Biochemist: The target is a VRR-NUC domain-containing protein from Gammaproteobacteria, and the binder is an antibody Fv.
Target sequence: MNFKEYIERKVPFRPAISQVCTVALQAPIKVPRRIRKKIAGDRVETTIEVALKQFTASLFFESVDEALEWRSPLKAEPNYNRSSQKALLGDPTTRPKRFGSAIQPFWPRPSSLAPDLVVVEYRQEPFEIENVFAAVEIKFPGDWVKQTQINDYARLMRPKTGANREKIGREKVALLRVPEDCTGSETDNRRPPTSKGAKSRR
Starting design: VH: EVQLVESGGGLVQPGGSLRLSCAASGFEDNSGAMHWVRQAPGKGLEWVARIRASRGYTRYADSVKGRFTISADTSKNTAYLQMNSLRAEDTAVYYCSRRSEDQPYGMAVWGQGTLVTVSS VL: DIQMTQSPSSLSASVGDRVTITCRASQDLFGVLAWYQQKPGKAPKLLIYSADFLQSGVPSRFSGSRSGTDFTLTISSLQPEDFATYYCQQSYSFPYTFGQGTKVEIK
Where does the antibody sit?

Structural biologist: Over an acidic loop running from target Glu121 to Glu128, flanked by Phe13, Phe133 and a helix bearing Lys167 and Ile168. Numbering is sequential along each chain, and antibody residues are marked VH or VL. All structures and outcomes here are computed, not measured.

Biochemist: What about VH Ser100 to Gly, Asp102 to Gly and Gln103 to Ile, in CDR-H3?

Structural biologist: No real change is expected. Position 100 has no stable partner either way, and the other two only graze target Phe133 before and after. Elsewhere, VH Arg52 gains a salt bridge to target Glu128, while VH His35 loses its hydrogen bond to target Tyr122. The starting sequence remains the working design.

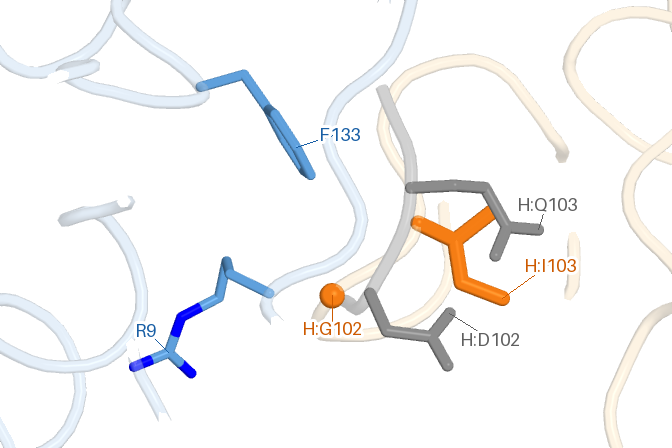
VH Asp102 to Gly and Gln103 to Ile near target Arg9 and Phe133, with old side chains gray, new ones orange and target residues blue. Here and below, any dashes link polar atoms that lie close in one sampled model; the text goes by what most predictions agree on, which may be fewer bonds.

Biochemist: And VL Asp52 to Gly, in CDR-L2?

Structural biologist: This mutant is predicted to be neutral and is not kept. The aspartate only brushes target Asn189 and Arg190, so glycine probably gives up little.

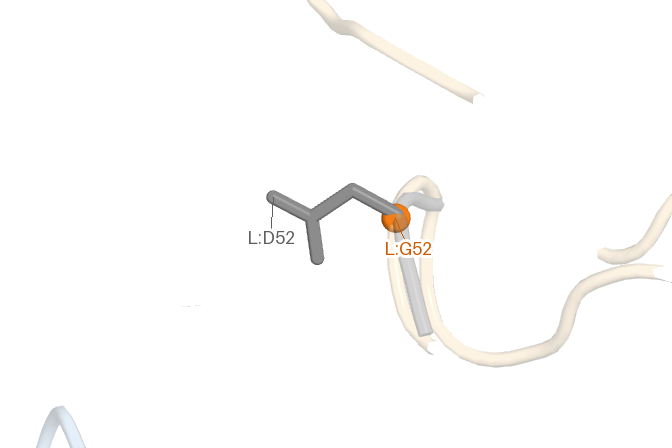
VL Asp52 to Gly, with the old binder overlaid on the new pose and no target residue near enough to draw.

Biochemist: What does VH Arg99 to Leu do, in CDR-H3?

Structural biologist: It is expected to hurt badly. The arginine lies against target Glu121 and Phe133 and forms a salt bridge with the glutamate. Leucine cannot supply that charge, and the mutant has no reliable predicted placement. Arginine stays.

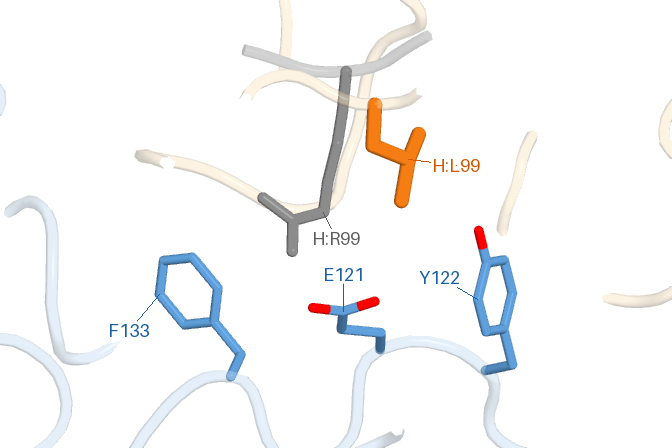
VH Arg99 to Leu, with target Glu121, Tyr122 and Phe133.

Biochemist: And VH Arg99 to Ile?

Structural biologist: That is also expected to hurt greatly, again leaving the pose uncertain, so it is dropped. Isoleucine branches differently but is likewise short and uncharged, which suggests that hydrophobic bulk cannot replace arginine's reach and charge beside target Glu121.

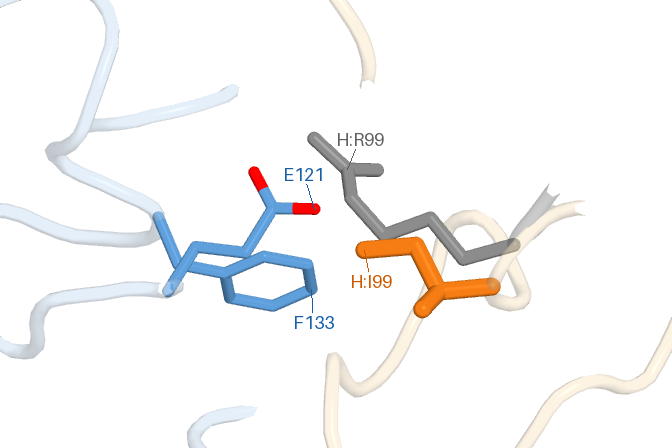
VH Arg99 to Ile, with target Glu121 and Phe133.

Biochemist: How about VH Arg55 to Ser in CDR-H2, VH Asp102 to Tyr and VL Phe53 to Ile in CDR-L2?

Structural biologist: Together they should make little difference, and none is adopted. Ser55 gives up a salt bridge to target Glu128 but also removes a positive charge near target Lys160, effects that may offset. Ile53 loses the ring's contact with target Asn189, and Tyr102 still only skims Phe133.

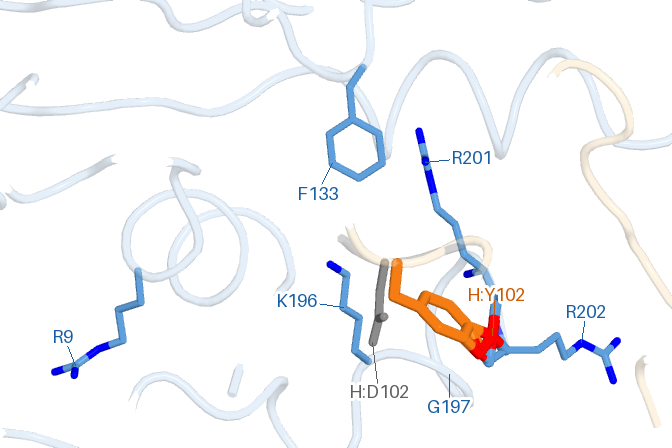
VH Asp102 to Tyr, with target residues including Arg9 and Phe133.

Biochemist: What of VH Asp102 to His alone?

Structural biologist: The prediction hardly moves, so aspartate stays. Histidine makes only glancing contact with target Arg9 and Phe133. This position seems too peripheral for its chemistry to matter much.

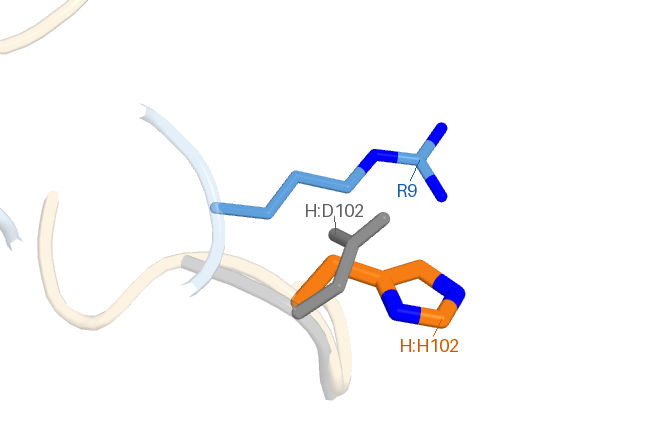
VH Asp102 to His, with target Arg9.

Biochemist: And VL Leu54 to Met, in CDR-L2?

Structural biologist: It is expected neither to help nor to hurt. Neither hydrophobic side chain has a lasting contact with the target, and the working design is unchanged.

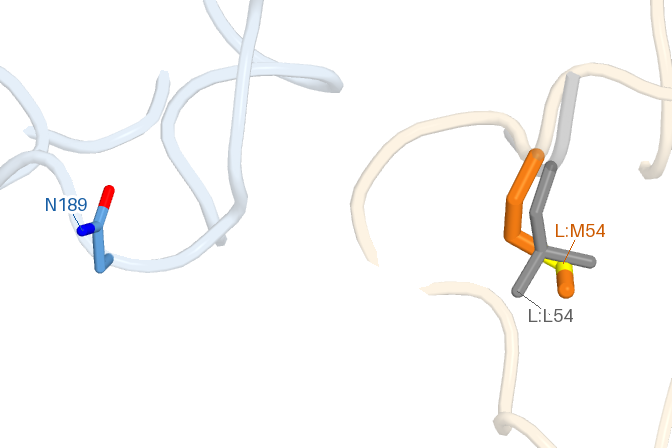
VL Leu54 to Met, with target Asn189.

Biochemist: What happens with VH Arg50 to Asn in CDR-H2, VH Arg99 to Asp and VL Phe94 to Tyr in CDR-L3?

Structural biologist: This mutant is expected to hurt severely and is discarded. Originally, Arg50 pairs with target Glu125, Arg99 pairs with Glu121, and Arg50 and Phe94 both rest against target Tyr122. No dependable pose emerges afterwards. Removing those positive charges and adding a negative one by an acidic loop is a plausible cause, though the edits cannot be judged separately.

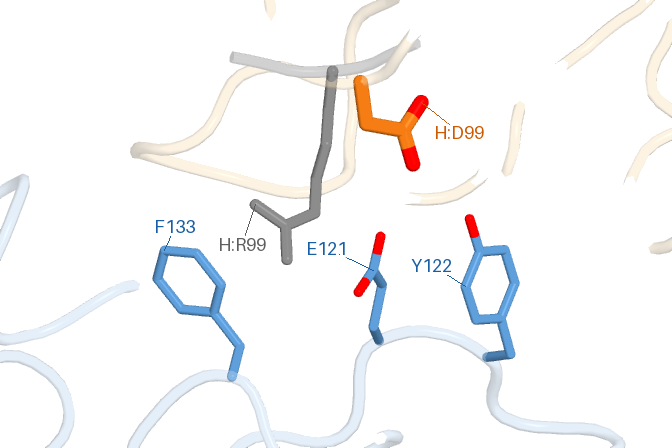
VH Arg99 to Asp, overlaid on the earlier design's pose, with target Glu121, Tyr122 and Phe133.

Biochemist: How about VH Glu28 to Asp in CDR-H1, VH Glu101 to Leu in CDR-H3 and VL Gly31 to Glu in CDR-L1?

Structural biologist: They are expected to help greatly, and this mutant becomes the working design. Glu28 forms a salt bridge with target Lys167 but sits near the like-charged Glu171. The shorter Asp28 keeps the bridge, avoids that neighbour, and both touches and hydrogen-bonds to target Asn164. Leu101 grazes target Ile168 as well as Phe133, replacing a charge beside hydrophobic groups. Where glycine had no partner, VL Glu31 lies against target Phe13 and hydrogen-bonds to its backbone. The pose also shifts, so no single edit can take the credit.

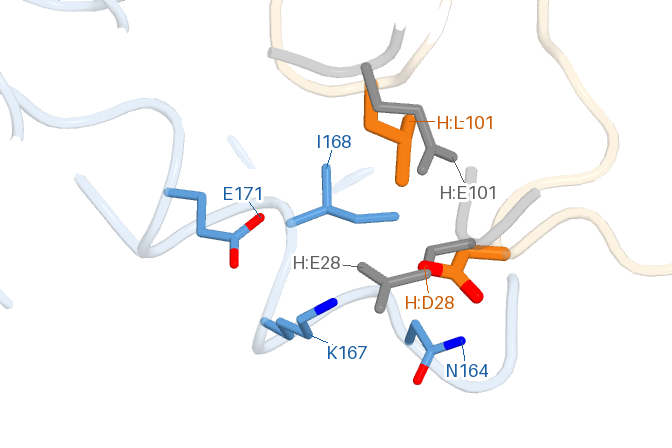
VH Glu28 to Asp and Glu101 to Leu, with target Asn164, Lys167, Ile168 and Glu171.

Biochemist: What does VH Arg99 to Leu do in this background?

Structural biologist: Once more it is expected to hurt badly, and it is left out. Arginine still pairs with target Glu121 in the shifted pose, and with leucine the antibody cannot be placed convincingly. The new contacts apparently cannot compensate.

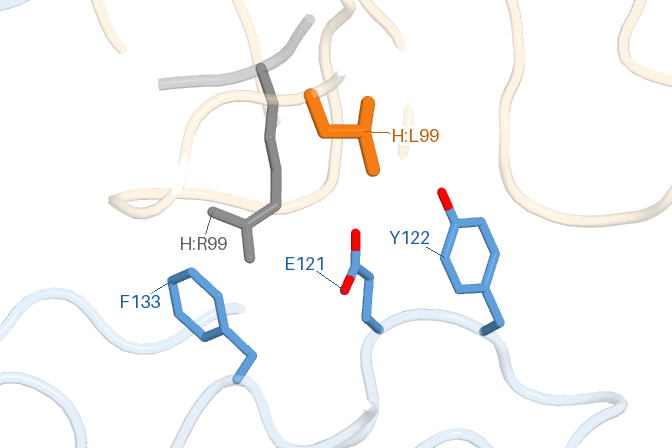
VH Arg99 to Leu, with target Glu121, Tyr122 and Phe133.

Biochemist: And VH Tyr57 to His, in CDR-H2?

Structural biologist: That edit is expected to hurt, so tyrosine stays. Tyrosine leans on target Glu128 and hydrogen-bonds to it, whereas histidine merely brushes Glu125. The smaller ring probably lacks the reach, and a new salt bridge from VH Arg55 to target Glu130 does not seem to make up for it.

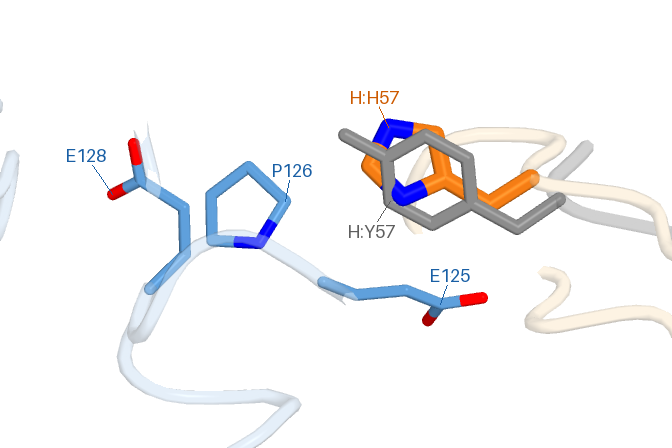
VH Tyr57 to His, with target Glu125, Pro126 and Glu128.

Biochemist: What about VL Tyr92 to Trp, in CDR-L3?

Structural biologist: Tryptophan is expected to help and joins the working design. Tyrosine rests on target Arg123 and hydrogen-bonds to it through the binder's backbone. Tryptophan keeps both interactions and also reaches target Phe13, Leu68 and Pro73, so its larger ring likely covers a hydrophobic patch more fully. VL Tyr49, in the framework, also gains a hydrogen bond to target Lys10.

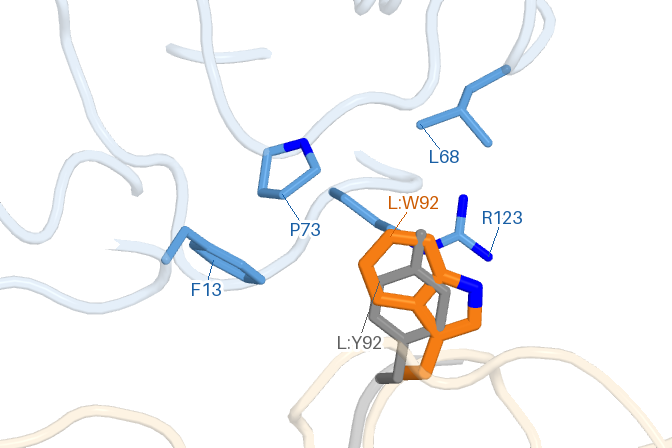
VL Tyr92 to Trp, with target Phe13, Leu68, Pro73 and Arg123.

Biochemist: And VH Arg59 to Thr in CDR-H2, VH Tyr105 to Phe in CDR-H3 and VL Tyr96 to Met in CDR-L3?

Structural biologist: The predicted result is about even, and the mutant is not carried forward. Thr59 loses the salt bridge to target Glu125 and the hydrogen bond to the Gln124 backbone. Phe105 still covers target Pro12 and Phe13 and adds Glu121, but lacks the hydrogen bond to the Val120 backbone. Met96 loses contact with target Tyr122. The pose shifts and other contacts form, but they do not clearly explain why these losses cost so little.

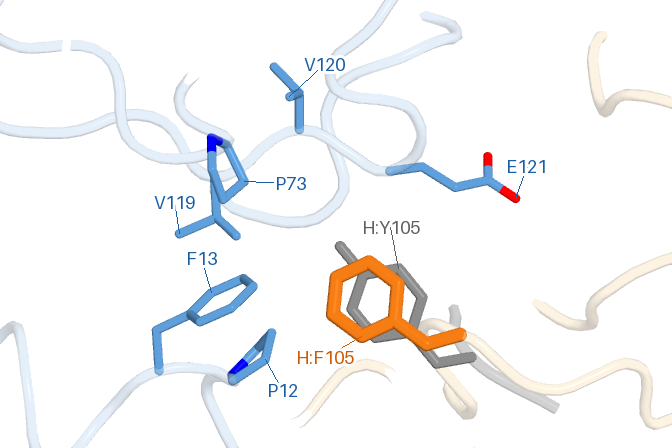
VH Tyr105 to Phe, with target residues including Pro12, Phe13, Val120 and Glu121.

Biochemist: What does VH Leu101 to Met do?

Structural biologist: No appreciable change is expected, so leucine stays. Leucine skims target Phe133, Ile168 and Glu171, while the flexible methionine settles against Ile168. Either hydrophobic side chain seems acceptable.

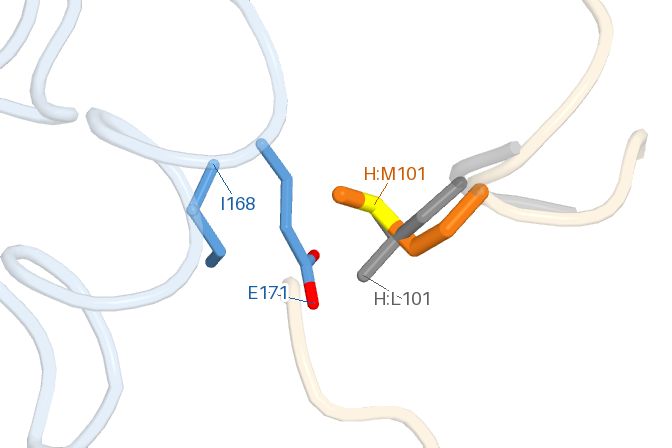
VH Leu101 to Met, with target Ile168 and Glu171.

Biochemist: Which design comes out best overall?

Structural biologist: The one with VH Glu28 to Asp, VH Glu101 to Leu, VL Gly31 to Glu and VL Tyr92 to Trp. It is predicted to bind far better than the start, with a confidently modelled interface.
Final design: VH: EVQLVESGGGLVQPGGSLRLSCAASGFDDNSGAMHWVRQAPGKGLEWVARIRASRGYTRYADSVKGRFTISADTSKNTAYLQMNSLRAEDTAVYYCSRRSLDQPYGMAVWGQGTLVTVSS VL: DIQMTQSPSSLSASVGDRVTITCRASQDLFEVLAWYQQKPGKAPKLLIYSADFLQSGVPSRFSGSRSGTDFTLTISSLQPEDFATYYCQQSWSFPYTFGQGTKVEIK

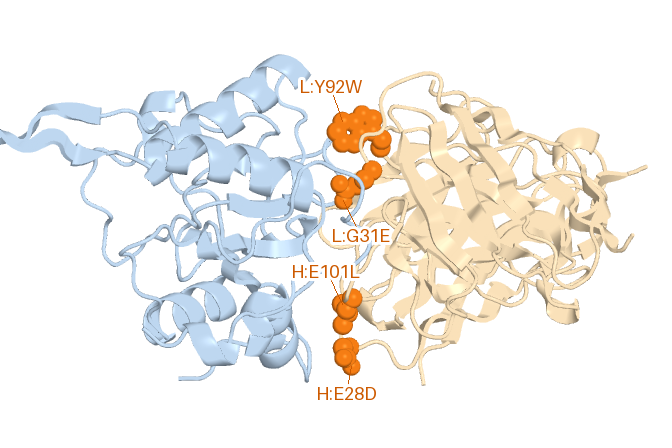
The whole final complex, with the target pale blue, the binder pale orange and side chains that differ from the start as orange spheres.

Biochemist: So what does this target want from a binder?

Structural biologist: The predictions favor positive charge facing the acidic loop, above all VH Arg99 at target Glu121, with VH Arg50 and Arg52 at Glu125. They favor tyrosine at VH 57 along that loop and tryptophan at VL 92 against target Phe13, Leu68 and Pro73. VH Asp28, VH Leu101 and VL Glu31 are favored as a set, while VH 102, VL 52 and VL 54 look tolerant of the changes tried. They argue against histidine at VH 57 and, most strongly, against trading VH Arg99 for a hydrophobic or, probably, an acidic side chain.